# Side-chain substitutions in a minibinder against a Pseudomonas fimbrial protein

The target was a fimbrial protein from Pseudomonas.

Target sequence: GGGIVGGKSINLNLDCGGTAEGLKSVKLQFDPSSGTGIDSKNVSLLKVTGGAEGVGIGLYNSSNTLVNLGANETIDGALVPTTEGETTTYTANLNLRAGYVANGAPIKAGPANGQLPFTLTYE

Starting binder sequence: QRRKKARFQEDGMLEFAGEDIEEDLEGLSDEELLAKRAESSFIRLDENNEEIQARMQANLRRAIAEMKQ

Predicted structure:
Amino acid sequence: GGGIVGGKSINLNLDCGGTAEGLKSVKLQFDPSSGTGIDSKNVSLLKVTGGAEGVGIGLYNSSNTLVNLGANETIDGALVPTTEGETTTYTANLNLRAGYVANGAPIKAGPANGQLPFTLTYE
Amino acid sequence: QRRKKARFQEDGMLEFAGEDIEEDLEGLSDEELLAKRAESSFIRLDENNEEIQARMQANLRRAIAEMKQ
Repeated sequence: GGGIVGGKSINLNLDCGGTAEGLKSVKLQFDPSSGTGIDSKNVSLLKVTGGAEGVGIGLYNSSNTLVNLGANETIDGALVPTTEGETTTYTANLNLRAGYVANGAPIKAGPANGQLPFTLTYE
Repeated sequence: QRRKKARFQEDGMLEFAGEDIEEDLEGLSDEELLAKRAESSFIRLDENNEEIQARMQANLRRAIAEMKQ
């Protein structure tokens, strides 16, 4: 059953000031090949190292959809306005959840480490 | 050469450190092992989040200042 899956939130909440007229987007893009790579069984997962088998690291977006790391999927940070009095400021929110995901191979215990480089682009 | 030039990029790294499951795991199914794995924290990710937030915020402030118009 689809019980609760452990994991950790990754919340990047950037104060963009009153600059939305100049700043139009904040985008997050991953480069797994420069890190621990893509899982051998599931192209959406980050490969782990250290000894564990049968799992990779999955990233879930704010809609609880697995980010496809092998497809180089970009995550958009929407600019959210907040108005207090006559002042409007913007926040860019990039909210993800990371957790271990079975890749279909037999699961073996062991350390399960990963590195996932990313680039944040402001336009 | 006519491409938009108002574009700023910052690089970073998400680091995940998952400890070994040190309990007696004999007889557990794959589903039970996954559940126990899911209970472990990403130790290094917890340490990274605040540093990543602070660095990216500072770099964003600088990028906005460079746009300035």

All structures and outcomes below were computed by prediction, not measured in an assay.

## The paired strand and the helix beside it

Variant 1 tested Gly12 to Glu, Glu15 to Gln, Asp46 to Glu and Met56 to Ile, and the resulting binder was predicted to bind more tightly than the starting design. On the binder's strand, Glu12 kept the backbone hydrogen bond to target Phe118 and added packing against it. On the helix, Ile56 retained methionine's contacts with target Leu14 and Leu120 and also reached Leu12 and Phe118. Fuller cover of this hydrophobic patch may have helped, since Gln15 and Glu46 made little contact. All four substitutions were carried forward.

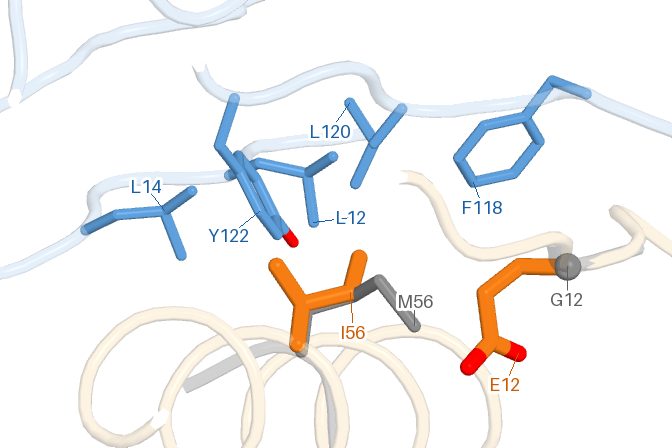
Met56 to Ile and Gly12 to Glu, with old side chains gray, new ones orange, and target Leu12, Leu14, Phe118, Leu120 and Tyr122 blue. Throughout, dashed lines are the polar contacts of just the one model drawn; the text counts only contacts that most of the models share.

With Phe8 to Tyr and Asn49 to Leu, variant 2 was predicted to hold the target more firmly. Tyr8 paired with and lay against target Tyr122, as phenylalanine had. On the helix, Leu49 gave up a hydrogen bond to the backbone of target Asn11 but stayed on Ile10, plausibly a better partner for a nonpolar side chain. Both substitutions entered the running best.

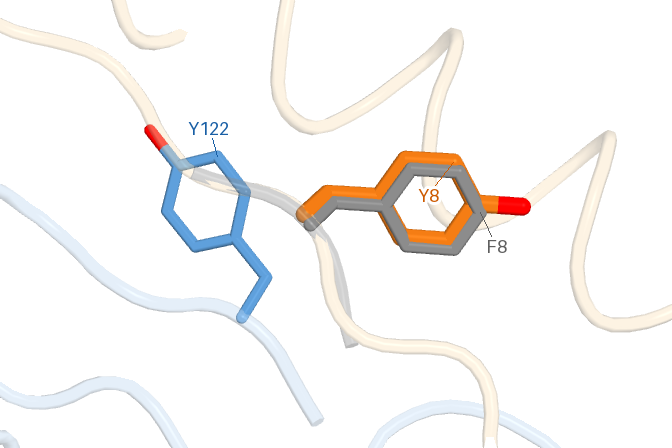
Phe8 to Tyr beside target Tyr122.

The computed verdict on variant 3, with Leu14 to Ile, Phe16 to Gln, Gln53 to Trp and Gln57 to Arg, was greatly reduced binding. The binder could not be placed reliably, so its new contacts were unknown. Phe16 had filled a pocket formed by target Leu46, Ile57, Ala98 and Gly114, which probably suited polar glutamine poorly. The other substitutions put at risk packing against target Leu116 and Phe118 and hydrogen bonds to the backbone of Asn13 and Asp15.

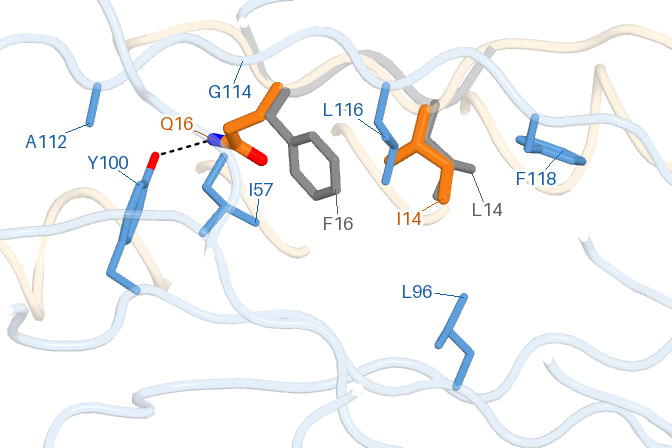
Phe16 to Gln and Leu14 to Ile, with target Ile57, Gly114, Leu116 and Phe118.

Variant 4 tested Glu10 to Asp, Asp20 to Glu and Leu45 to Phe, and was modelled as a looser binder than the running best. Asp10 kept the hydrogen bonds to target Leu120 and Tyr122, loop residue Glu20 reached target Gly110 and Pro111, and Phe45 stayed on target Lys8 and Ile10. These contacts did not explain the decline, although binder Asp30 let go of target Lys108 and Ala109.

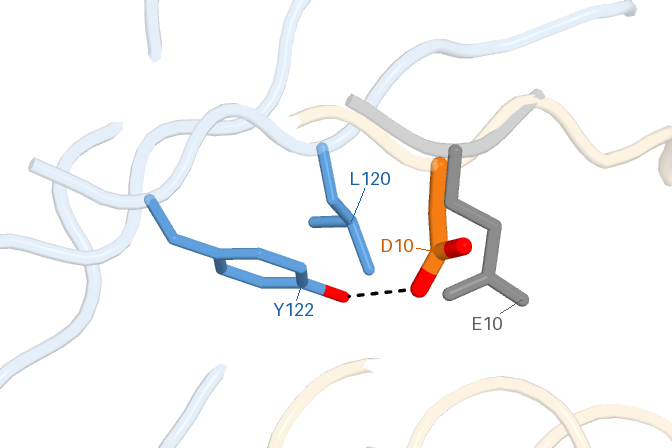
Glu10 to Asp beside target Leu120 and Tyr122.

With Tyr8 to Val, Gln15 to Thr and Ala63 to Thr, variant 5 was predicted to hold the target about as firmly as the running best. Val8 preserved both backbone pairing and packing with target Tyr122, suggesting that a ring was not essential here. Thr15 only grazed target Gly114, and Thr63 settled against target Tyr122. The substitutions were not kept.

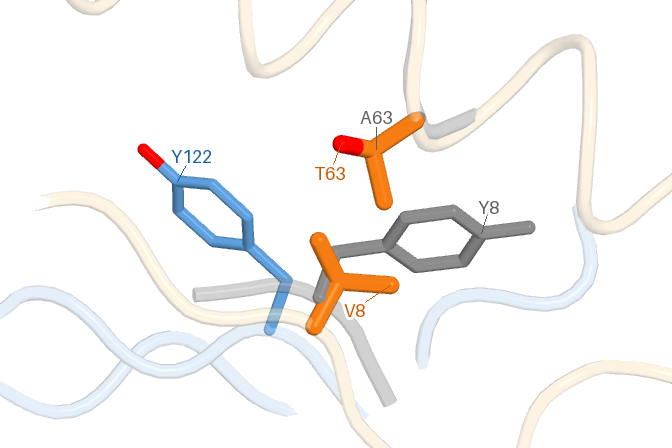
Tyr8 to Val and Ala63 to Thr around target Tyr122.

For variant 6, Tyr8 to Ile and Ile56 to Tyr, the verdict was much weaker predicted binding. Ile8 still touched target Tyr122 but lost the backbone hydrogen bond. Tyr56 bonded to the backbone of target Leu120 while losing Leu12 and Leu14. The large polar ring may have fitted badly beside the paired strands, though its effect was not isolated.

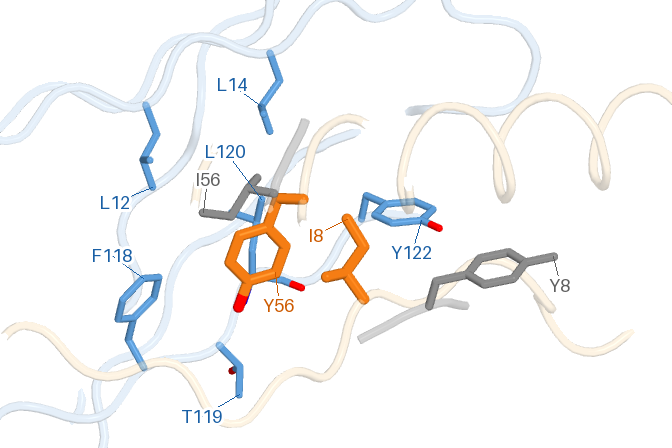
Ile56 to Tyr and Tyr8 to Ile, with target Leu12, Leu14, Phe118, Leu120 and Tyr122.

## The target's Ile57 pocket and Pro111 loop

Variant 7 tested Asp11 to Glu, Phe16 to Ile and Asp30 to Ala, giving a looser predicted binder than the running best. Ile16 kept its backbone bond to target Gly114 but packed against Ile57 alone, apparently underfilling the pocket. Glu11 lost the hydrogen bond to target Thr119, and Ala30 lost the one to the backbone of target Ala109. Any of these losses could have contributed.

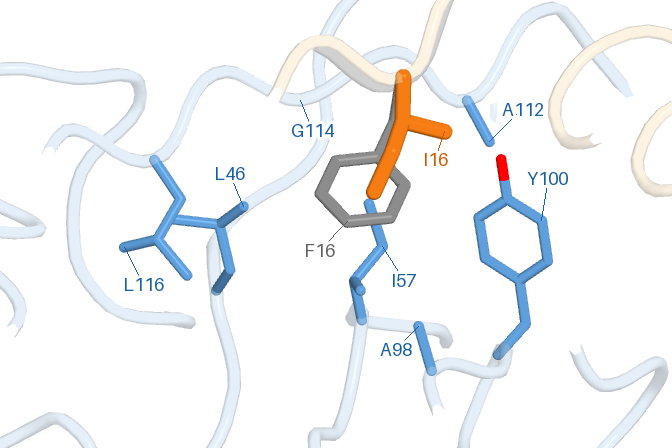
Phe16 to Ile among target Leu46, Ile57, Ala98 and Gly114.

With Arg37 to His, Ile56 to Leu and Ile64 to Leu, variant 8 was modelled as holding the target more firmly. Arg37 had rested on target Gly110 and Pro111, whereas His37 lay against Pro111 and Ala112 and hydrogen-bonded to Asn113 and the Ala112 backbone. Leu64 added target Glu21 to existing contacts with Cys16 and Leu23. Leu56 kept only target Leu14 and Leu120, so better anchoring at the loop seemed a likelier explanation than packing at position 56. All three substitutions were carried forward.

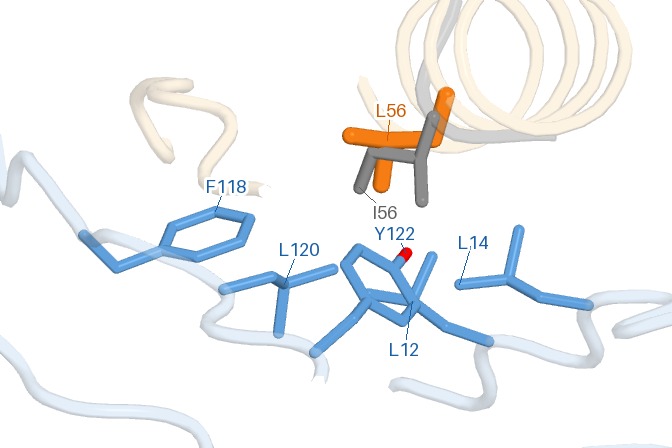
Ile56 to Leu, with target Leu12, Leu14, Phe118 and Leu120.

## The surface around target Tyr122

The computed verdict on variant 9, with Arg7 to Lys, Tyr8 to Phe and Ile52 to Leu, was sharply reduced binding. Lys7 and Leu52 made closer contact with target Glu123 and Leu12, respectively, and Phe8 still paired with target Tyr122. Nothing local explained so large a drop from conservative changes. Farther away, binder Asp30 and Glu31 lost packing against target Ile107 through Ala109.

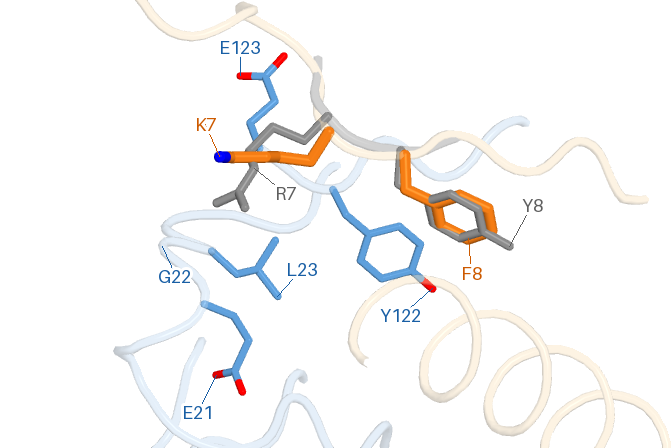
Arg7 to Lys and Tyr8 to Phe, with target Leu23, Tyr122 and Glu123.

Variant 10 tested Glu10 to Lys, Asp11 to Glu, Leu56 to Arg and Leu60 to Ala, and was predicted to be a far looser binder than the running best. The strand lost hydrogen bonds to target Thr119 and Leu120. Arg56 kept target Leu14 but lost Leu120, and Ala60 fell short of target Cys16 and Tyr122. Placing a charge on this hydrophobic surface while removing nearby bulk probably compounded the weaker pairing.

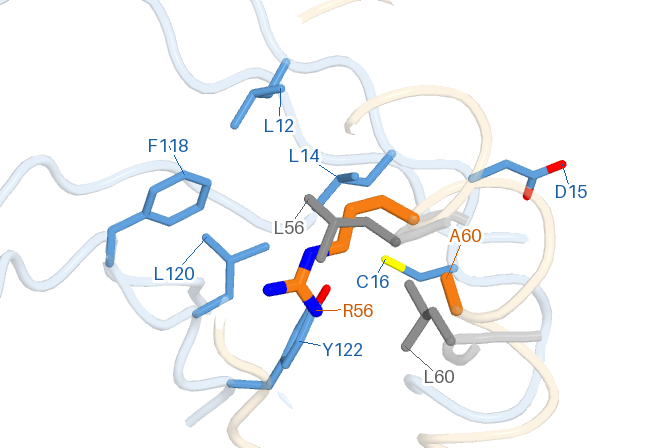
Leu56 to Arg and Leu60 to Ala, with target Leu14, Cys16, Leu120 and Tyr122.

## The strand's groove and its edges

With Gln9 to Leu, Glu12 to Asp, Phe16 to Leu and Ile52 to Met, variant 11 was predicted to hold the target much less firmly. Leu9 could not replace glutamine's hydrogen bond to target Thr121. Leu16 packed only against target Ile57, suggesting that hydrophobicity without the ring's reach was insufficient. Asp12 kept its hold on target Phe118, and Met52 gained packing on target Leu12 and Phe118.

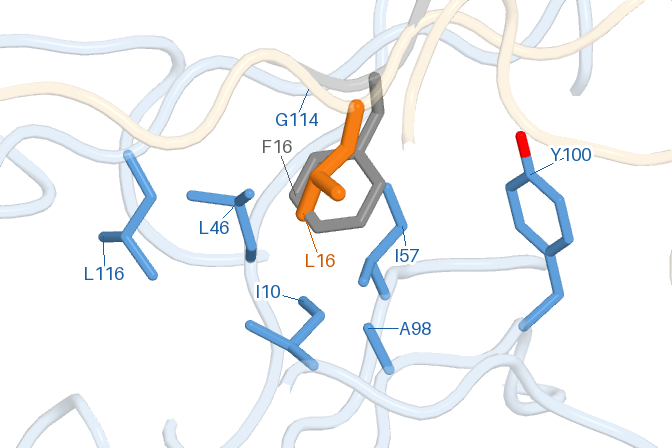
Phe16 to Leu among target Leu46, Ile57, Ala98 and Gly114.

For variant 12, with Asp11 to Asn, Phe16 to Thr, Ala17 to Lys and Gly18 to Thr, the verdict was greatly reduced predicted binding. Asn11 and Lys17 behaved like their predecessors. Thr16 gained hydrogen bonds to target Tyr100 and Gly114 but left Leu46 and Ala98, while Thr18 added contacts with target Pro111 and Ala112. The new polar bonds apparently could not make up for an emptier pocket.

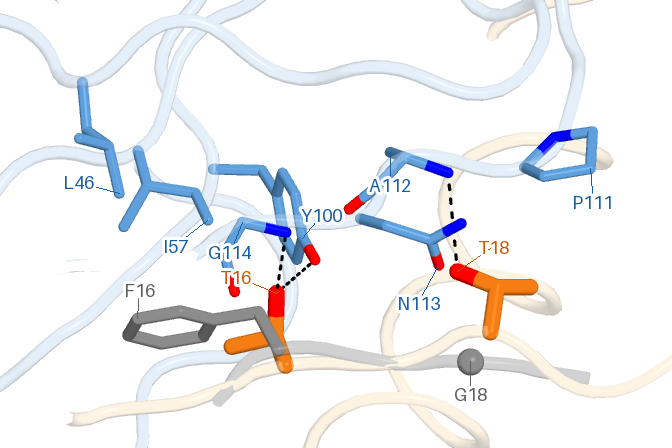
Phe16 to Thr and Gly18 to Thr, with target Ile57, Tyr100, Pro111, Ala112 and Gly114.

Variant 13 tested Leu45 to Phe and Gln53 to Asn, and was modelled as a far looser binder than the running best. Asn53, one carbon shorter than glutamine, lost the hydrogen bond to the backbone of target Asn13. Phe45 kept target Lys8 and Ile10, but as in variant 4, binder Asp30 lost packing on target Lys108 and Ala109. Shorter reach, added bulk or both may have unsettled the helix.

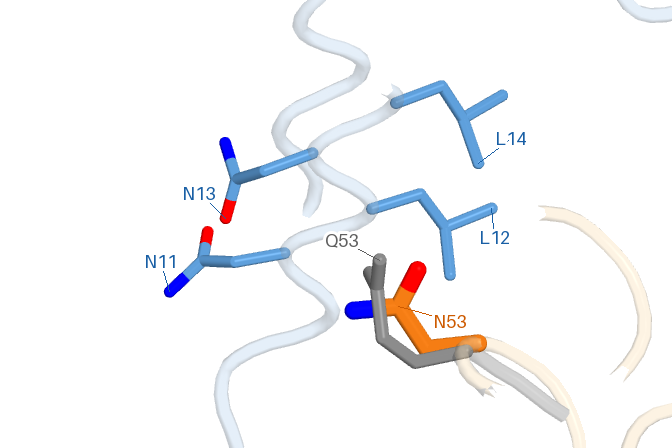
Gln53 to Asn beside target Asn11, Leu12, Asn13 and Leu14.

With Ala6 to Ser, Leu14 to Ile, Ala17 to Val and Leu60 to Ser, variant 14 was expected to hold the target less firmly. Ser6 and Val17 remained peripheral. Ile14 kept its backbone bond to target Leu116 but packed only against Phe118. Ser60 hydrogen-bonded to target Tyr122 and lost Cys16. Thinner nonpolar packing at both sites was a plausible cause.

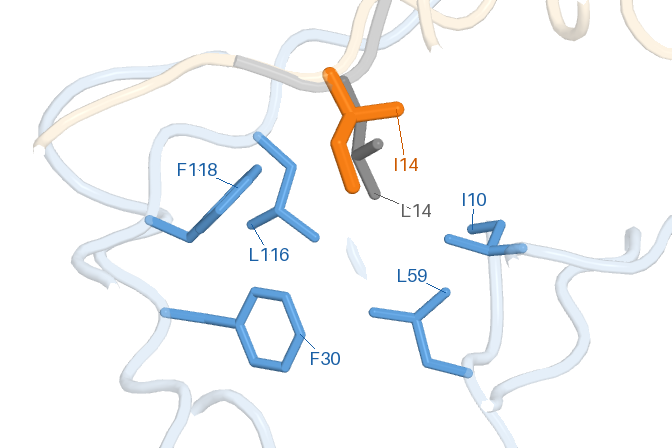
Leu14 to Ile, with target Ile10, Phe30, Leu59, Leu116 and Phe118.

## The face around target Tyr100

The computed verdict on variant 15, with Tyr8 to Val, Glu12 to Thr, Phe16 to Tyr and Gln57 to Gly, was much weaker binding. Tyr16 left target Leu46, reached Gly99 and Tyr100, and bonded to the Ala98 backbone, perhaps because its hydroxyl needed a polar partner. The binder shifted, and Val8 and Thr12 lost backbone pairing with target Tyr122 and Phe118. Gly57 gave up glutamine's grip on target Leu14 and Asp15.

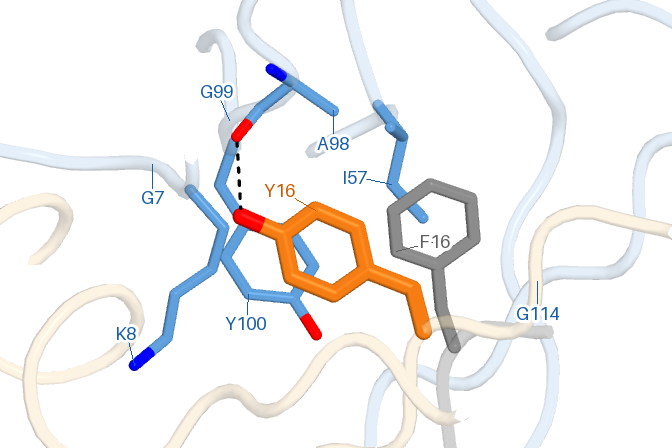
Phe16 to Tyr among target Ile57, Ala98, Gly99, Tyr100 and Gly114.

Variant 16 tested Glu12 to Leu, Ser41 to Trp and Leu45 to Tyr, giving a much looser predicted binder than the running best. Leu12 kept its contacts with target Phe118. Trp41 lost serine's hydrogen bond to target Tyr100, while Tyr45 added one to the backbone of target Ser9. The binder moved, and its strand lost hydrogen bonds to target Thr121 and Tyr122, possibly because the larger rings crowded the helix face.

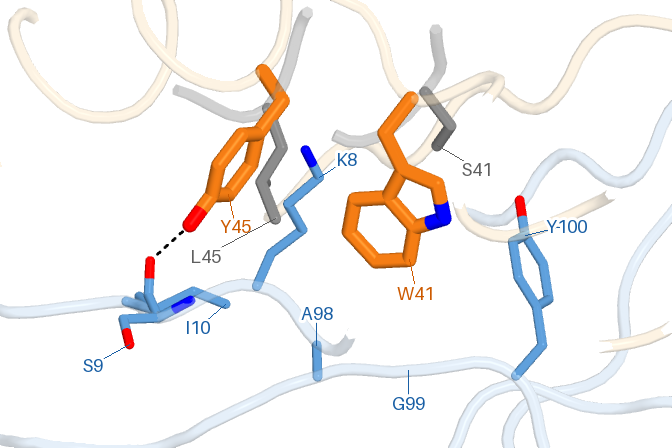
Ser41 to Trp and Leu45 to Tyr, with target Lys8, Ser9, Ile10 and Tyr100.

With Tyr8 to His, Glu31 to Met, Leu33 to His and Phe42 to Ile, variant 17 was predicted to hold the target far less firmly. His8 still paired with target Tyr122, but Met31 and His33 left target Ile107 and Ala109 as the binder changed position. Ile42 kept target Tyr100 and exchanged Gly7 and Lys8 for Val5. The early part of the helix appeared to have lost its seat.

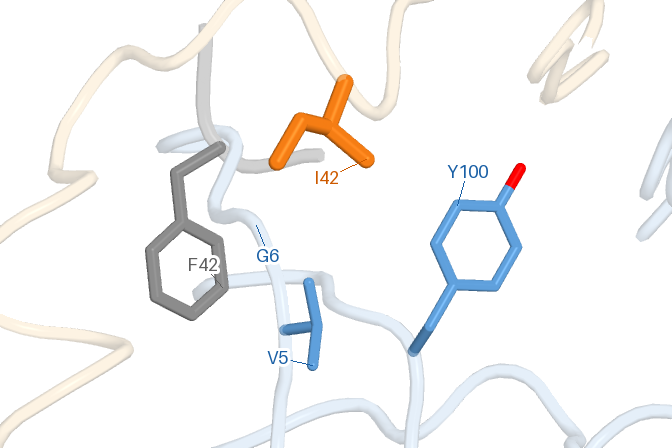
Phe42 to Ile near target Val5, Gly6 and Tyr100, with the old binder laid onto the new pose.

## The whole interface

The best design overall was variant 8, predicted to bind far better than the start. It carried Tyr8, Glu12, Gln15, His37, Glu46, Leu49, Leu56 and Leu64.

Final binder sequence: QRRKKARYQEDEMLQFAGEDIEEDLEGLSDEELLAKHAESSFIRLEENLEEIQARLQANLRRALAEMKQ

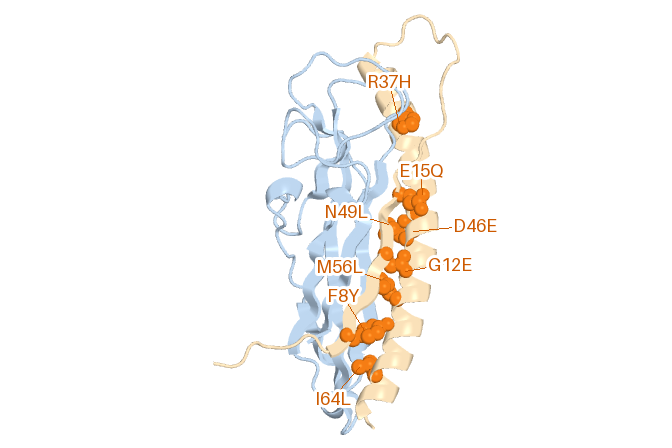
The final complex, with the target pale blue, the binder pale orange and side chains that differ from the start as orange spheres.

Because substitutions always came in groups, the preferences of single positions remain inferences. The predictions favored a binder strand whose positions 8, 10, 12, 14 and 16 paired with the target backbone from Tyr122 to Gly114. They favored Phe16 in the target's Ile57 pocket, Leu14 against target Leu116 and Phe118, and polar Gln9 and Asp11 bonding to the target's threonines. Position 8 could tolerate valine when the pairing survived.

Along the helix, they favored Asp30 and His37 bonding to the target loop, small Ser41 and aromatic Phe42 at target Tyr100, and glutamines at 53 and 57 long enough to reach the target backbone. Aliphatic side chains were preferred at 45, 49, 56, 60 and 64.

Predicted binding fell in every variant that replaced Phe16, put a large ring at 41 or 45, placed tyrosine or arginine at 56, or shortened the side chain at 53, 57 or 60. Overall, the predictions favored intact strand pairing and well-fitted nonpolar packing over extra hydrogen bonds gained at their expense.